# Substitutions in a minibinder against a short-chain dehydrogenase

The target is a short-chain dehydrogenase from Bacteroidota.

Target sequence: MSTSPKTAVVTGISSGIGLALAHKLLAEGYHVIGTTRTGTVEGPANENLQIVSLDVTSDASIELAVGRIAALAPGGVDLLVNNAGAAPDVFAVAPDRAAFAQTLDTNVTGTVFLTEPLLPHLNEGGQVIFISSNMGLPRNAAPNGPGYRLSKAAVNMYAAMLAKRLAERHIRVTPMHPGWVQTKLGGDQAPLTPEQAADGLYQGIVTNTESGQFWDATVGAVAAF

Starting minibinder: GDEEIDALFAQALTDLKDDPDWRETFREFYHIALSKFGGILSKEQIIENVRIAVDMKMQEAEN

All structures and binding effects described here are computed, not measured.

## Arg51Tyr

The binder's Arg51, in helix 3, lies against Trp180, Pro191 and Pro194 of the target and hydrogen-bonds to the backbone of its Leu192. Replacing it with tyrosine leaves predicted binding about the same. Tyr51 preserves these interactions and also rests on Leu192, while a few contacts elsewhere disappear, so gains and losses may cancel. The starting design remains the current lead.

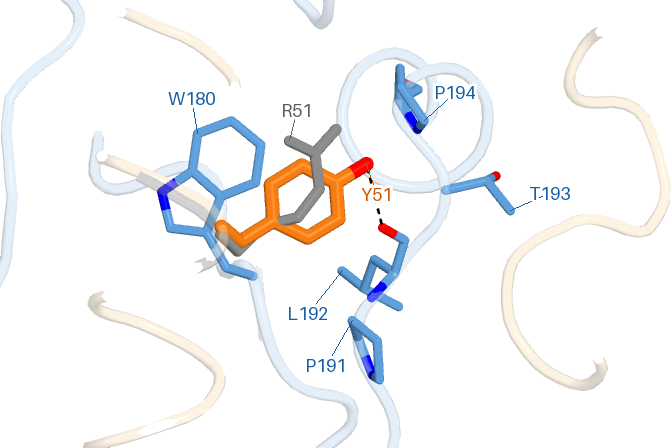
Arg51Tyr, with the old side chain in gray, the new one in orange, and target residues including Trp180, Pro191 and Leu192 in blue. Dashes in these pictures mark polar contacts in a single prediction; the text counts only contacts that most of the models share.

## Leu41Tyr

Leu41 sits in a binder loop and only grazes the target's Ala142, Pro143 and Asn144. Tyrosine here is predicted to impair binding. The complex cannot be modelled reliably, so the cause is uncertain, though a larger ring might disturb the loop leading into helix 3.

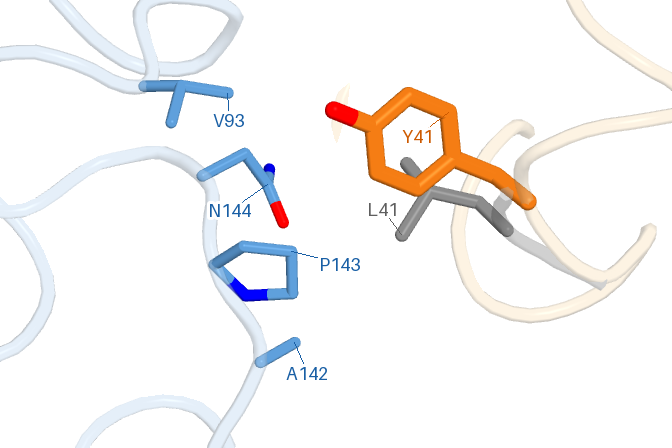
Leu41Tyr near target residues Ala142, Pro143 and Asn144.

## Met56Trp

In helix 3, the binder's Met56 covers a target loop at Gly85, Ala86 and Ala87. The predicted effect of tryptophan is positive, and this design becomes the current lead. Trp56 keeps those partners and reaches the adjacent Pro88. The binder's Ile52 also gains the target's Val90, although some other contacts lapse. Glycine and alanine leave a loop's backbone accessible, and a broad indole ring probably covers such a surface better than a thin, flexible chain.

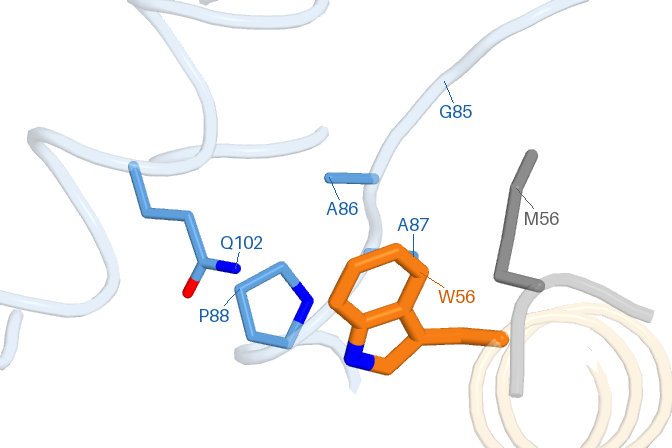
Met56Trp beside the target's Gly85 to Pro88.

## Glu48Phe

Glu48, on the same binder helix, contacts the target's Met135 and Trp180. With phenylalanine, the design is inferior to the current lead by the score. The ring adds contacts with target Ser133 and His177, but the binder's Glu44 loses its hydrogen bond to target Gln189, and its Ile32 leaves target Phe91. Making room for the ring may cost more than the added contacts return.

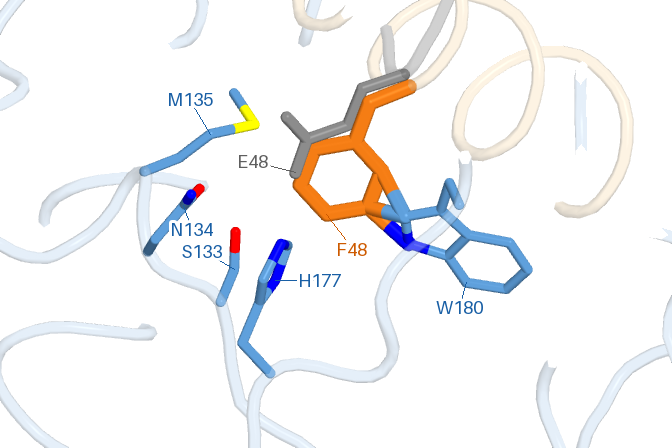
Glu48Phe among target residues Ser133, Met135, His177 and Trp180.

## Met58Pro

The binder's Met58, late in helix 3, makes only glancing contact with the target's Ser15. Proline is predicted to impair binding severely, and no dependable bound arrangement emerges. Proline lacks the amide hydrogen needed for helical hydrogen bonding, so it probably distorts the helix that carries much of the interface.

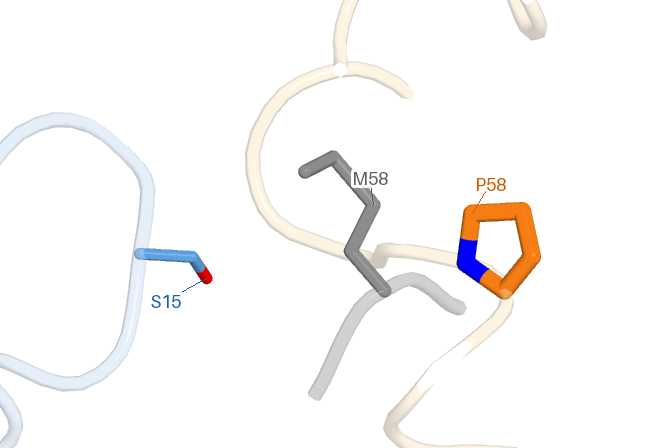
Met58Pro near target Ser15, with the variant overlaid on the earlier design's pose.

## Phe37Tyr

From helix 2, the binder's Phe37 nestles against the target's Phe91, Val93 and Asn144. Adding a hydroxyl to make tyrosine has a negative predicted effect. Tyr37 forms a hydrogen bond to the Phe91 backbone but gives up Val93, and the binder's Ile32 no longer meets Phe91. The new bond apparently fails to repay the lost nonpolar contact and the cost of taking a hydroxyl out of water.

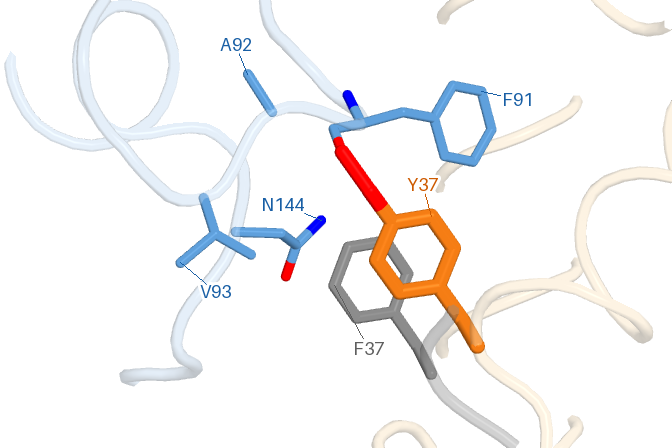
Phe37Tyr with target residues Phe91, Val93 and Asn144.

## Lys36Ser

The neighboring binder residue, Lys36, donates a hydrogen bond to the backbone of target Phe91. By the score, the serine design is far inferior. Its placement on the target is uncertain, but serine is probably too short to make the bond that lysine supplies.

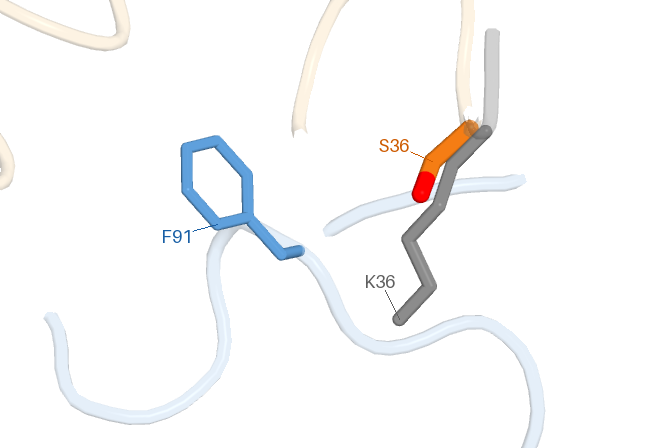
Lys36Ser beside target Phe91, with the variant superimposed on the earlier design's pose.

## Arg51Leu

In the current lead, Arg51 touches the target's Trp180 and Pro194 and still bonds to its Leu192 backbone. Leucine is predicted to improve binding, making Arg51Leu/Met56Trp the current lead. Leu51 forgoes the hydrogen bond and settles against target Trp180 and Pro191, while the binder's Asp55 regains contact with Trp180. A compact, nonpolar side chain may suit these rings better than arginine or tyrosine, with their polar tips, although tyrosine was tested in a design without Trp56.

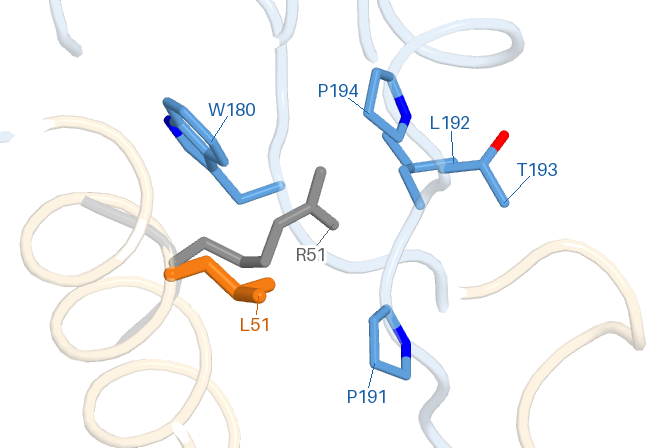
Arg51Leu with the target's Trp180 and Pro191 to Pro194.

## Thr14Pro

Thr14 lies in the binder loop after helix 1 and has no consistent partner on the target. The predicted effect of proline is strongly positive, and Thr14Pro/Arg51Leu/Met56Trp is now the current lead. Pro14 meets the target's Thr193, while the binder's Gln11 and Leu13 gain contacts with target Pro191 and Pro194, respectively. Proline restricts backbone rotation and may hold this loop in a shape that brings the whole segment against the target. The contrast with Met58Pro suggests how much its effect depends on the local backbone.

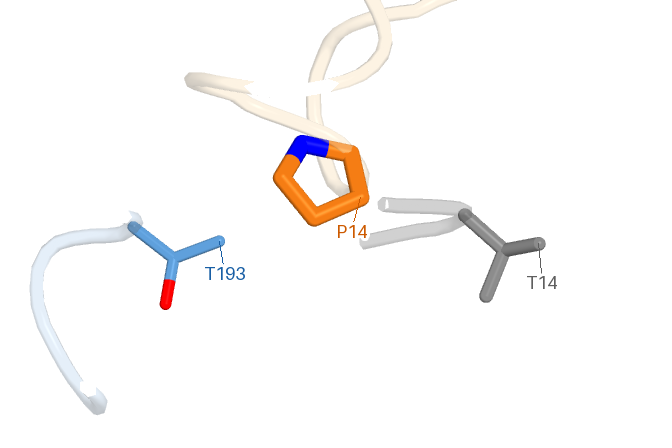
Thr14Pro near target Thr193, with the old binder overlaid on the new pose.

## Trp56Leu

The binder's Trp56 spans the target loop from Gly85 to Pro88. Exchanging it for leucine is predicted to impair binding. Leu56 retains Gly85 through Ala87 but misses Pro88. The binder also loses the Ile52 contact with target Val90 and the Glu62 hydrogen bond to target Ser14, despite gains elsewhere. Nonpolar character alone seems insufficient without the ring's breadth.

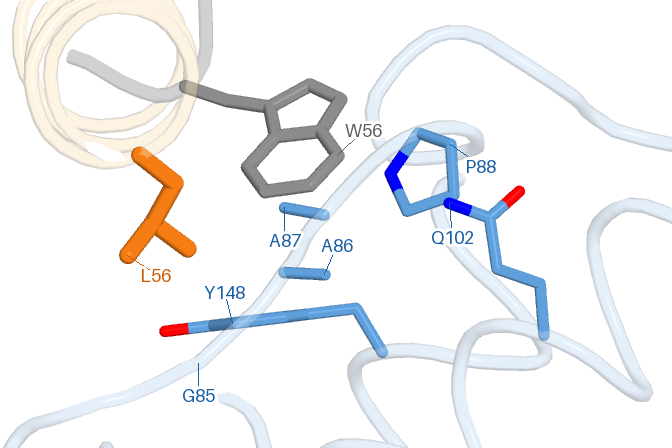
Trp56Leu with the target's Gly85 to Pro88, Gln102 and Tyr148.

## Phe9His

Phe9, in the binder's first helix, makes no lasting contact with the target. Histidine leaves the design roughly level by the score and is not carried forward. His9 likewise finds no steady partner, which probably explains the tolerance.

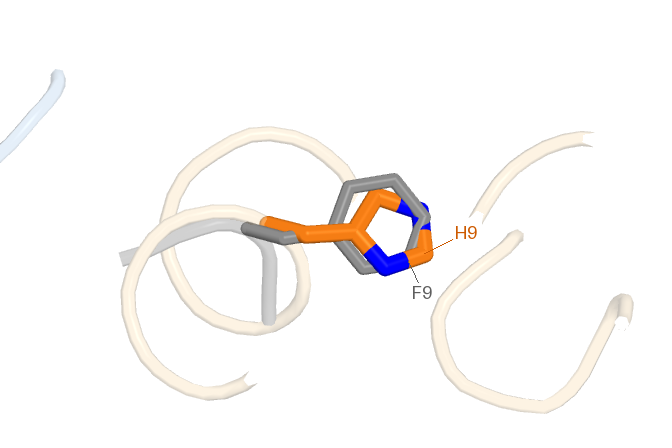
Phe9His, with no target residue close enough to be drawn.

## Ala53Arg

Ala53 in binder helix 3 touches the target's Phe91. The predicted effect of arginine is neutral, so alanine stays. Arg53 keeps Phe91 and reaches target Val90, but the binder's Ile52 loses that same residue. One contact may simply replace another.

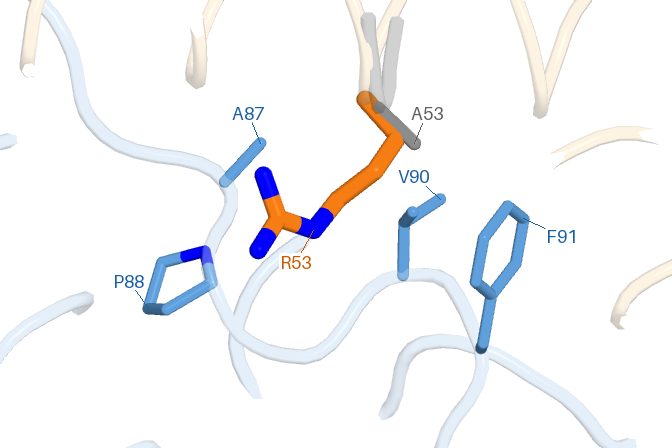
Ala53Arg near target residues Val90 and Phe91.

## Glu44Val

Early in helix 3, the binder's Glu44 leans on the target's Val181 and Gln189. Valine makes no appreciable difference to predicted binding, and the current lead is unchanged. Val44 holds both partners, suggesting that a negative charge is not essential here.

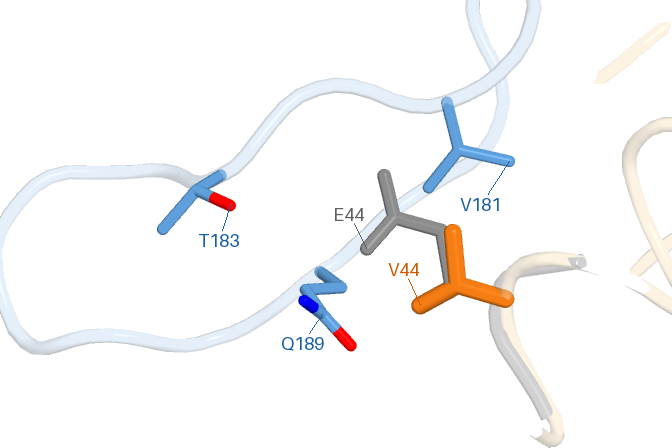
Glu44Val with target residues Val181, Thr183 and Gln189.

## Ile47Arg

One turn along, the binder's Ile47 makes a nonpolar contact with target Val181. The arginine design is inferior by the score. Arg47 hydrogen-bonds to the backbone of target Gln189 but leaves Val181. A polar bond that competes with water is probably a poor exchange for that hydrophobic contact.

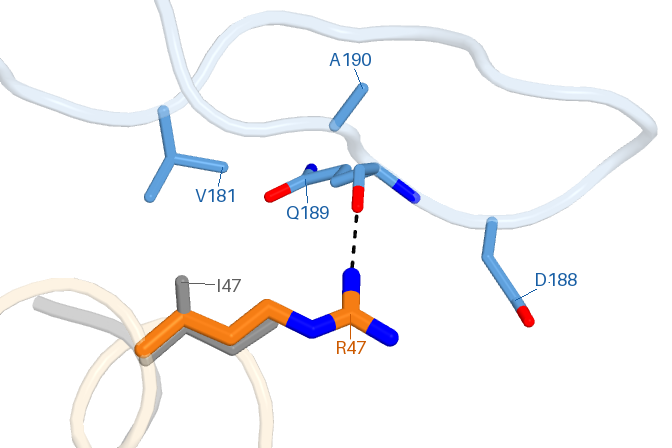
Ile47Arg with the target's Val181 and Asp188 to Ala190.

## Trp56Met

This substitution restores the starting methionine where the binder's Trp56 covers target Gly85 to Pro88. Its predicted effect is negative, so tryptophan is retained. Met56 now touches only Ala87 and, as with leucine, the binder loses the Ile52 contact with target Val90 and the Glu62 bond to target Ser14. Together, the comparisons at this position suggest that broad coverage of the loop matters.

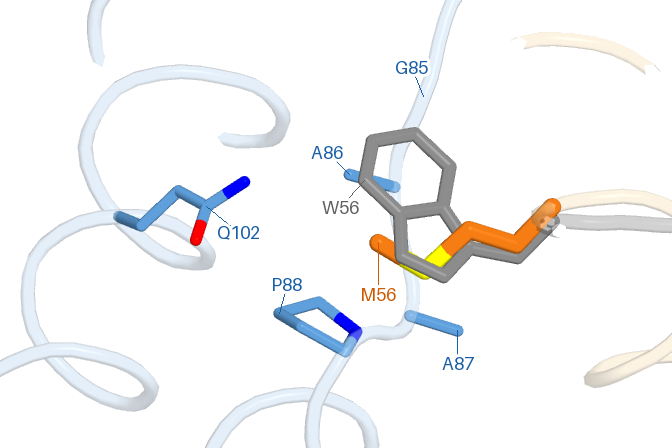
Trp56Met beside the target's Gly85 to Pro88 and Gln102.

## The resulting design and the target's preferences

The best design of the series is Thr14Pro/Arg51Leu/Met56Trp. It is far superior to the start by the score, and its interface is predicted with confidence.

Final sequence: GDEEIDALFAQALPDLKDDPDWRETFREFYHIALSKFGGILSKEQIIENVLIAVDWKMQEAEN

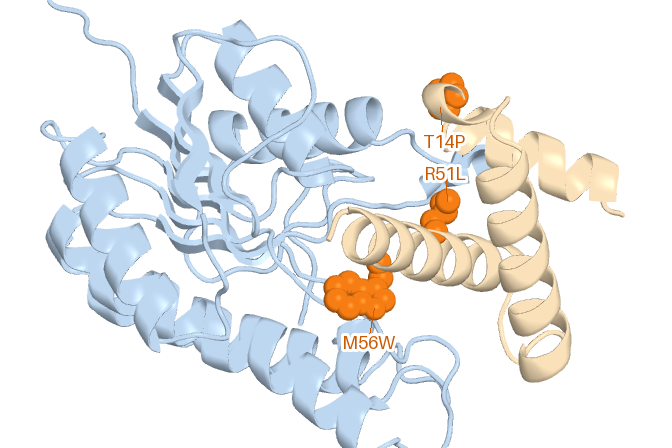
The final complex, with the target in pale blue, the binder in pale orange, and the Thr14Pro/Arg51Leu/Met56Trp side chains as orange spheres.

The predictions favor a binder whose helix 3 matches each nonpolar side chain to the surface beneath it: a broad aromatic ring at 56 over the target's Gly85 to Pro88, a compact leucine at 51 against its Trp180 and Pro191, and isoleucine at 47 on its Val181. In helix 2, they favor keeping Lys36 for its hydrogen bond and Phe37 for its nonpolar ring, both at target Phe91. Proline at binder position 14 extends the interface along the target's Pro191 to Pro194.

Binder positions 9, 44 and 53 each tolerate the one alternative tried. The predictions argue against proline at helical position 58, tyrosine at 37 or 41, phenylalanine in place of Glu48, arginine at 47, and smaller side chains at 36 or 56. An added contact or hydrogen bond is best weighed against whatever it displaces.